User: The target is a bacterial transporter.

Target sequence: MTDADNNNAKSELKSNSQPNNPLHGVKLDDIVTYLEDKYGWEELGSRINIRCFTHDPSVKSSLKFLRRTPWAREKVERLYLKSIR

Starting nanobody, numbered sequentially along the chain: QVQLVESGGGLVQAGGSLRLSCAASGFTLSNIINAWFRRAPGKEREFVAAIFGSDGRIFYTDSVKGRFTISRDHAKNTVSLQMNSLRPEDTAVYYCATGINRTGRAYWGQGTRVTVSA

Computed backbone of the complex, before any changes:
């Protein structure tokens, strides 16, 4: 799983032209999807106690809340940075 | 091919300053996350500082706030970490991390060693 995804990303990274950088745009949906895949909603809600993670969670509802809630978005982005290996 | 090369590490006395640099080749640093991590002896690699690409928001781990400054030079395709008021606990190998793909994986440089003597 991880090796195949990494190899695909490497082949896409060979483009060096602006604005065609294949790495560009790690977006909030990428972050939420990654964190949910890594932790699951229950553990994620335990780490960041916000209703969009603890009450009927979904990627879509989480994105809606986080885009309008800067303090929550910052907590999510900070957890993401800490979880990158 | 993607490469990240760190430089600027060395030995410095406590209270001193160093400036680390990370040069990217094979891709452009614009509009992606650029970060510094560090690994102290016997410890796991930890987050230090980051610039988010789309909106330029900057994050620091608490222990370096006010002392370290992350910056980006688009013309040189580099990201830098200015480290002031260094302490012995800042001793670590510092890694440039960037180019996070859609699965959340990052590309890492080889690291540059920083040693802060008392």
């Amino acid at each position: 799983m991880t090796d195949a995804d990494n190899n695909n990303a490497k082949s896409e990274l060979k483009s060096n032209s602006q604005p065609n950088n294949p790495l560009h745009g790690v977006k909030l949906d990428d972050i939420v999807t990654y964190l949910e895949d890594k932790y699951g909603w229950e553990e994620l809600g335990s780490r960041i106690n916000i209703r969009c993670f603890t009450h009927d969670p979904s990627v879509k509802s989480s994105l809606k809340f986080l885009r309008r809630t800067p303090w929550a978005r910052e907590k999510v982005e900070r957890l993401y940075l800490k979880s990158i290996r | 091919q993607v490469q990240l090369v760190e430089s600027g590490g060395g030995l410095v006395q406590a209270g001193g300053s160093l400036r680390l640099s990370c040069a990217a080749s094979g891709f452009t640093l614009s509009n992606i996350i650029n970060a510094w991590f560090r690994r102290a002896p016997g410890k796991e690699r930890e987050f230090v500082a980051a610039i988010f690409g789309s909106d330029g928001r900057i994050f620091y781990t608490d222990s370096v706030k006010g002392r370290f400054t992350i910056s980006r030079d688009h013309a040189k395709n580099t990201v830098s970490l200015q480290m002031n008021s260094l302490r012995p606990e800042d001793t670590a190998v510092y890694y440039c991390a960037t180019g996070i793909n859609r699965t959340g994986r990052a590309y890492w440089g080889q690291g540059t060693r920083v040693t802060v003597s008392a």

Reply: All structures and outcomes here are computed predictions, judged at the interface rather than measured.

User: The first mutant combines L29I, I58L and T103N. Binder L29 and I58 make no steady target contact, and T103 in CDR3 grazes target Y34. Which way, if any, does binding move?

Reply: Upward, in the prediction. Binder G104 gains a backbone hydrogen bond with target R85, and binder W108 meets target I84. Binder I33 and R45 lose their contacts with target V26 and R85, respectively. CDR3 may settle differently, but no single mutation can be credited. This mutant becomes the template.

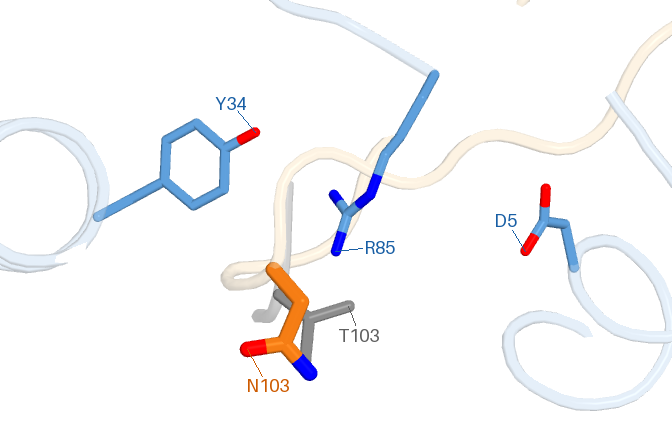
T103N near target Y34 and R85, with the old side chain gray, the new one orange and target residues blue. Dashes in these pictures mark polar contacts in a single prediction; some don't hold up in repeat predictions, and the text doesn't count them.

User: Binder G104 holds target R85 backbone to backbone. Does G104A make a better or a worse binder?

Reply: A better one, as modelled. Alanine keeps that bond and rests against target Y34 and Y80, its methyl probably filling space beside the rings. G104A joins the template.

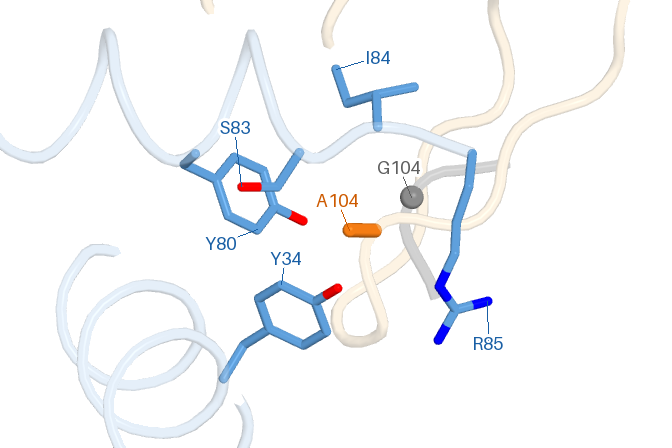
G104A with target Y34, Y80 and R85.

User: Nearby, binder A106 brushes target I84 and R85. Does A106D improve affinity?

Reply: No, predicted affinity drops sharply, and no reliable pose emerges. Despite the neighboring arginine, a larger, charged group may fit poorly beside hydrophobic I84.

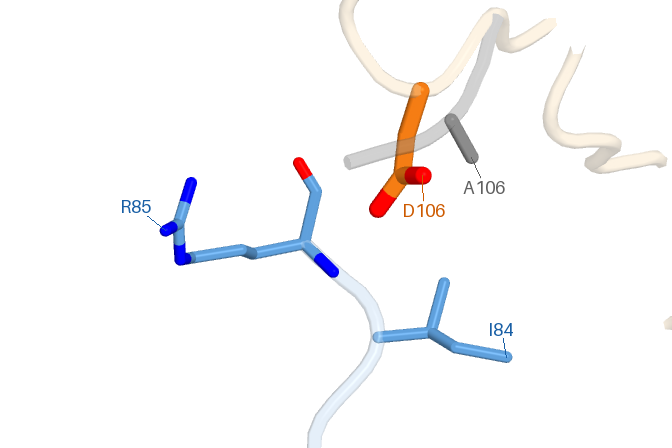
A106D overlaid on the template's pose, beside target I84 and R85.

User: In CDR2, F52 lies against target I31, E77 and L81. Could F52H boost binding?

Reply: No, it is expected to reduce binding greatly. The binder cannot be placed with confidence; histidine is perhaps too polar for I31 and L81.

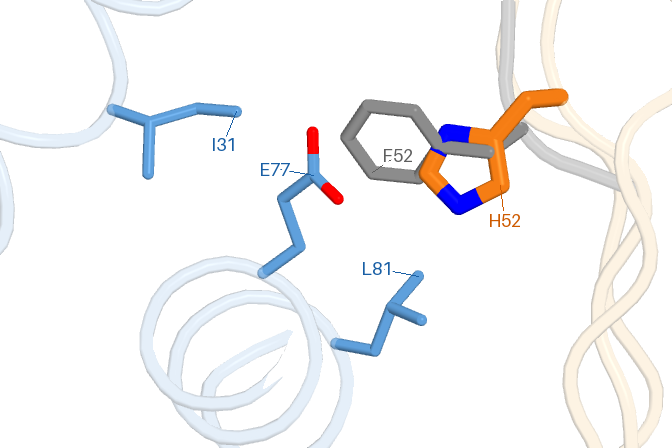
F52H overlaid on the template's pose, with target I31, E77 and L81.

User: Binder R105 leans on target R85, bringing two positive charges together. Does R105H cost any binding?

Reply: No, predicted binding holds. Histidine only skims R85, while binder A106 gains a backbone hydrogen bond to it. Reduced repulsion may offset lost packing. The template keeps R105.

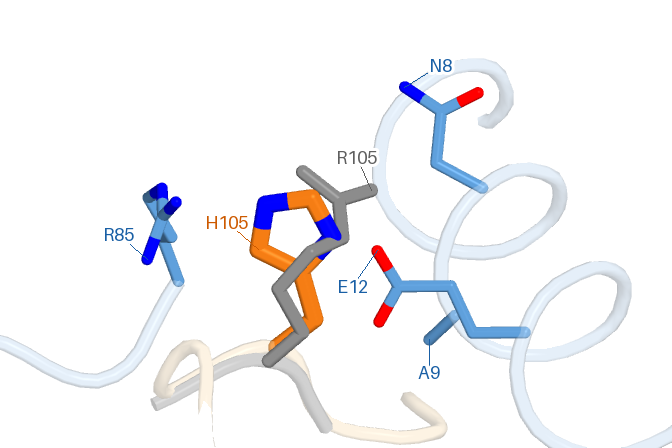
R105H near target E12 and R85, with the old binder overlaid on the new pose.

User: F59 in CDR2 covers target E74, E77, R78 and L81. Does F59Q enhance affinity over the template?

Reply: No, computed affinity is greatly diminished, with no trustworthy pose. Flexible, polar glutamine probably cannot replace a broad ring lying along this helix.

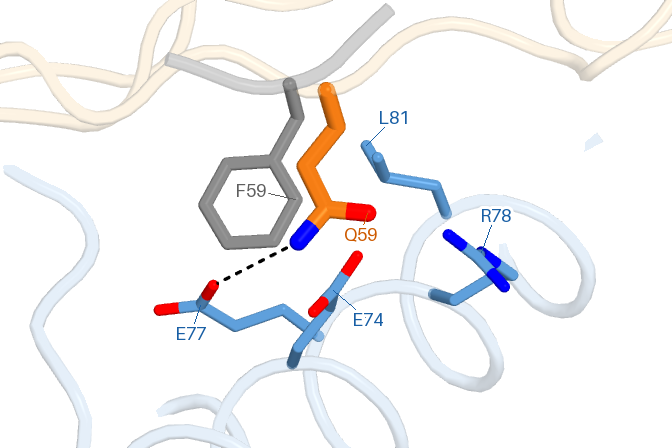
F59Q with target E74, E77, R78 and L81.

User: Next come T28H, A50M and A104F together. Binder T28 has no steady partner, A50 touches target L81, and A104 meets target Y34, Y80 and R85. Where does binding go?

Reply: Far downward, by prediction, and the pose is uncertain. Enlarging either alanine could crowd the interface, but the mutations' effects cannot be separated.

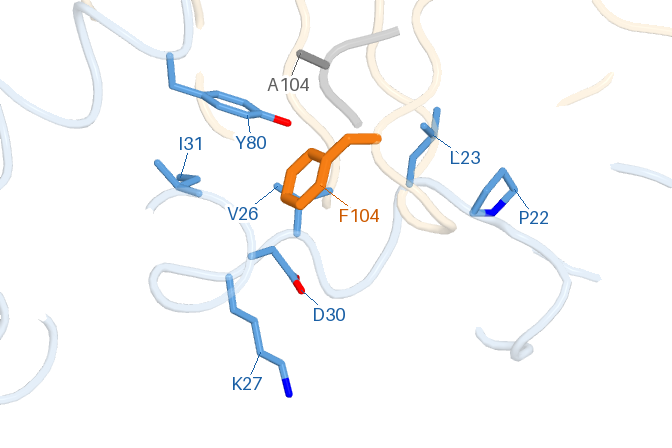
A104F overlaid on the template's pose, near target V26, D30, I31 and Y80.

User: R57 in CDR2 forms a salt bridge with target E77, close to positive target R73. Is the binder better or worse with R57K?

Reply: Much worse in the model, which finds no convincing pose. Lysine keeps the charge, so arginine's reach or its forked hydrogen-bonding tip may be what matters.

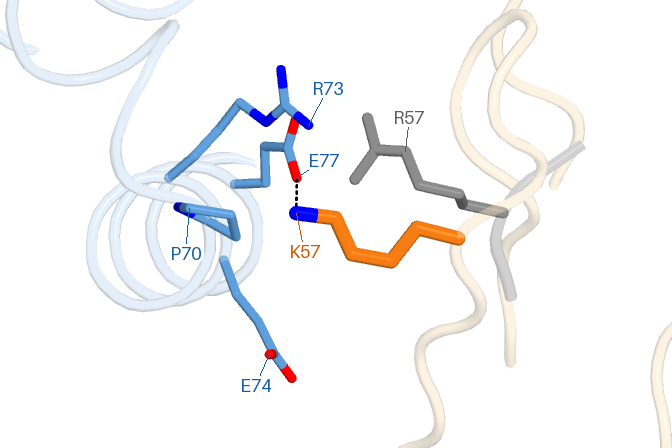
R57K with target R73, E74 and E77.

User: Binder N103 makes a backbone hydrogen bond to target R85. Does N103H improve affinity?

Reply: No, predicted affinity is steady. The bond persists, suggesting that it depends little on this side chain. The template keeps N103.

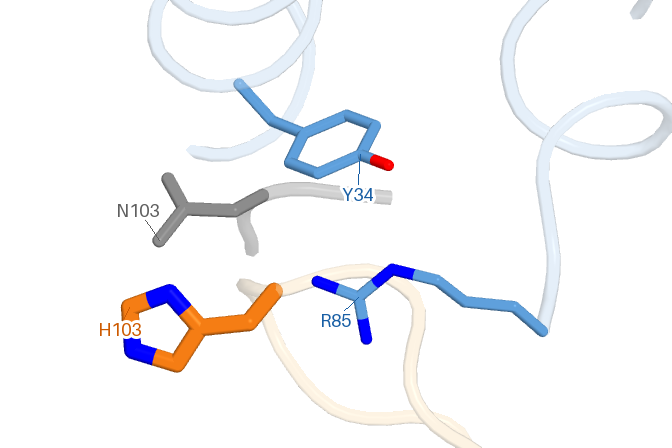
N103H with target Y34 and R85.

User: Back at binder F52, against target I31, E77 and L81, could F52W boost binding?

Reply: No, modelled binding falls steeply. There is no dependable pose to inspect, but the double ring may be too bulky here.

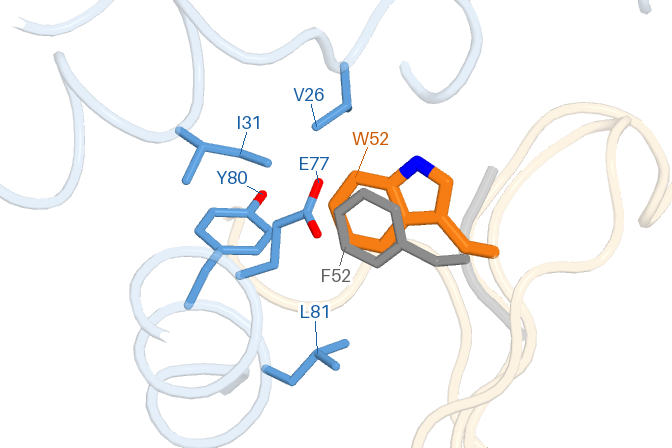
F52W overlaid on the template's pose, with target I31, E77, Y80 and L81.

User: F52G removes the side chain facing those same target residues. Does that cost anything?

Reply: Yes, a great deal of predicted binding, and the binder's placement becomes unclear. Glycine presumably leaves a gap and may loosen CDR2.

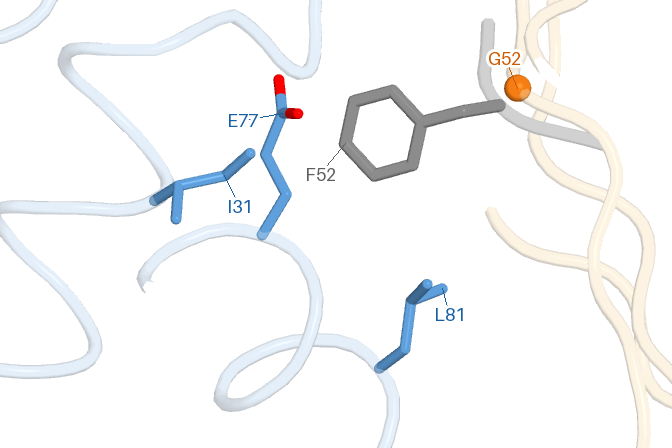
F52G overlaid on the template's pose, with target I31, E77 and L81.

User: Consider F27Y, I32T and A104V together. In CDR1, F27 currently lacks a steady contact and I32 touches target L23; binder A104 meets target Y34, Y80 and R85. Is affinity enhanced?

Reply: No, predicted affinity is much diminished. The pose shifts: binder Y27 and V2 reach target L23, T32 makes only glancing contacts, and V104 has no steady partner. Binder N101 and N103 lose their hydrogen bonds to target Y80 and R85. Branched valine may dislodge CDR3, though it is not tested alone.

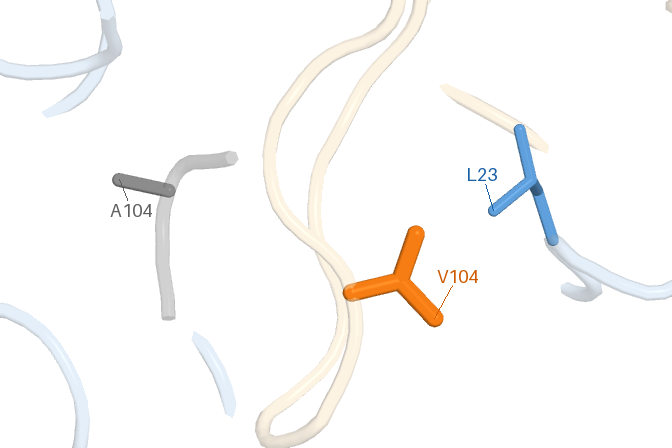
A104V and target L23, with the old binder overlaid on the new pose.

User: F59Y adds a hydroxyl to the binder ring covering target E74, E77, R78 and L81. Which way does binding move?

Reply: It is predicted to stay put. The pose shifts, but tyrosine keeps those contacts and hydrogen-bonds to E77, while binder A106 gains a backbone bond with target R85. The ring seems to matter more than the added bonds. The template keeps F59.

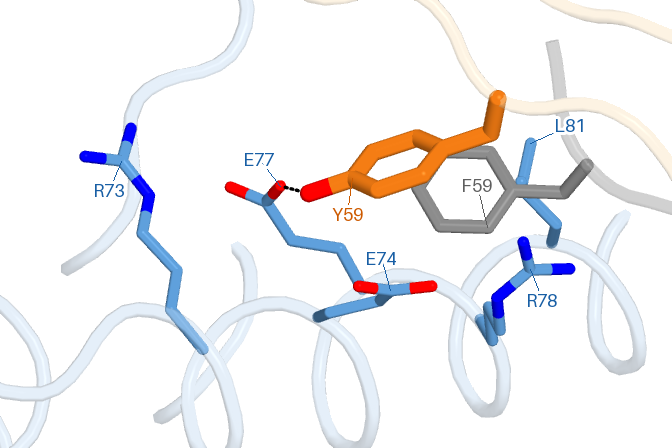
F59Y with target E74, E77, R78 and L81.

User: F52M replaces the binder ring against target I31, E77 and L81 with a flexible chain. Better or worse?

Reply: A better binder, as computed. Methionine keeps E77 and L81 but not I31. Binder D55 gains a salt bridge with target R73, F47 reaches target K82, and A106 bonds to the backbone of target R85, while binder I33 leaves target Y80. A pliable hydrophobic chain of moderate size may let its neighbors settle. F52M joins the template.

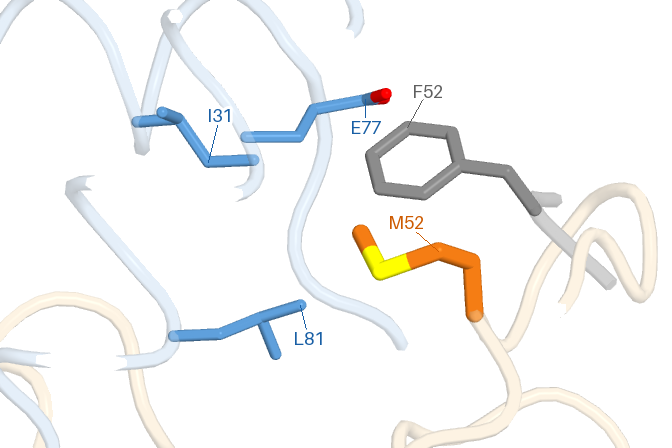
F52M with target I31, E77 and L81.

User: Now take M52F, N101T and A104G. Binder M52 touches target E77 and L81, N101 has a backbone hydrogen bond to target Y80, and A104 meets target Y34, Y80 and R85. Does affinity improve?

Reply: No, predicted affinity drops heavily. F52 regains target I31, and T101 keeps its bond and adds target P22. However, G104 loses both tyrosines, and the bridge from binder D55 to target R73 disappears. Undoing two favorable mutations probably contributes; the share of N101T is unknown.

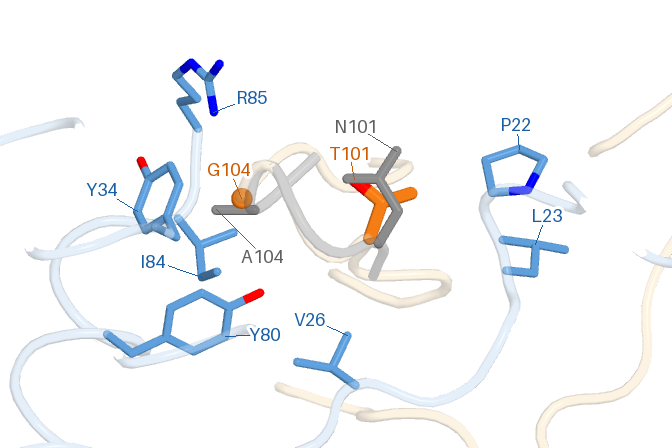
A104G and N101T with target P22, Y34, Y80 and R85.

User: Binder R105 still presses against the like-charged target R85. Could R105K boost binding?

Reply: No, binding is expected to stay level. Lysine keeps both the packing and the charge, which likely explains the tie. R105 stays.

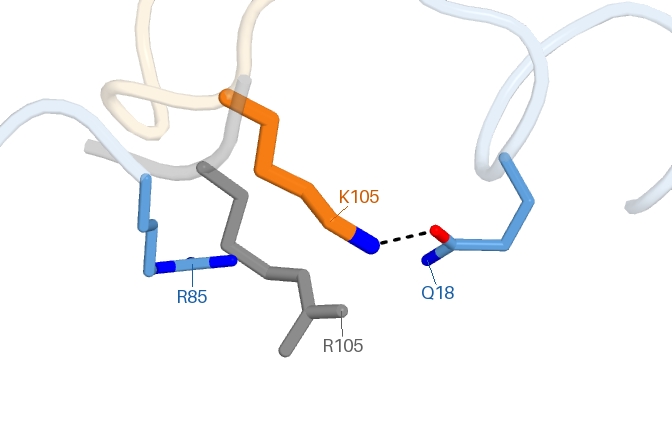
R105K with target Q18 and R85.

User: In this template, binder F27 rests on target L23. Does F27V cost anything?

Reply: No, modelled binding holds. Valine makes no steady contact, suggesting that this one is dispensable. The template is unchanged.

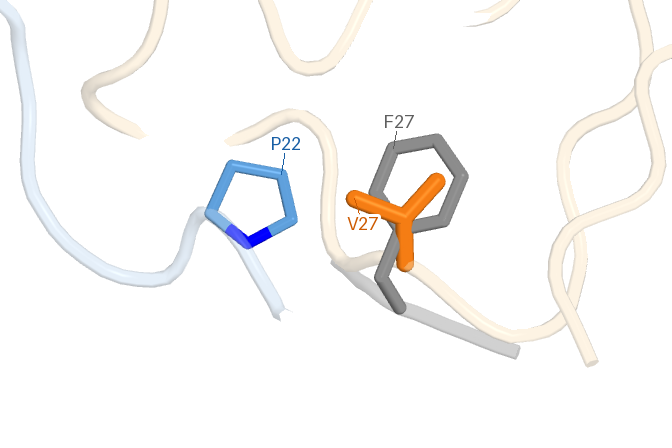
F27V and target P22, with the old binder overlaid on the new pose.

User: Which design is best overall?

Reply: The template carrying L29I, F52M, I58L, T103N and G104A. It is predicted to bind far better than the start, with moderate confidence in its interface.

Final sequence: QVQLVESGGGLVQAGGSLRLSCAASGFTISNIINAWFRRAPGKEREFVAAIMGSDGRLFYTDSVKGRFTISRDHAKNTVSLQMNSLRPEDTAVYYCATGINRNARAYWGQGTRVTVSA

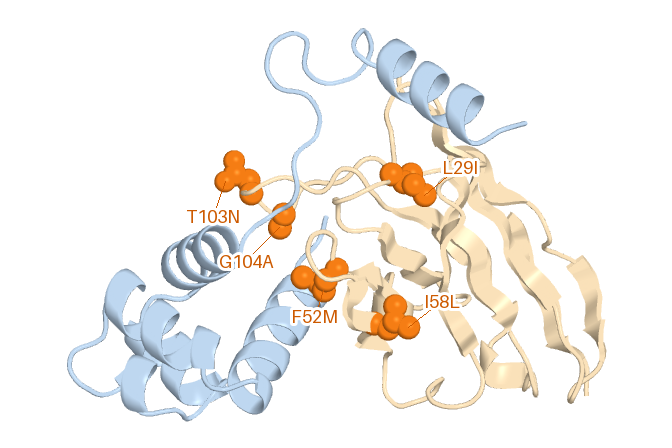
The final complex, with the target pale blue, the binder pale orange and side chains that differ from the start as orange spheres.

User: What does this target want from a binder?

Reply: The predictions favor a close fit between CDR2 and the target helix bearing E77 and L81. Binder position 52 does best with a medium-sized hydrophobic side chain, methionine ahead of phenylalanine. Position 59 suits phenylalanine or tyrosine, and 57 favors arginine facing target E77.

In CDR3, they favor alanine at 104 against target Y34 and Y80, with backbone hydrogen bonds holding target Y80 and R85. Binder positions 27, 103 and 105 tolerate the single mutations tried.

They argue against histidine, tryptophan or glycine at binder position 52, lysine at 57, glutamine at 59 and aspartate at 106. Larger residues at 50 and 104 also look risky, though that evidence comes only from combined mutations.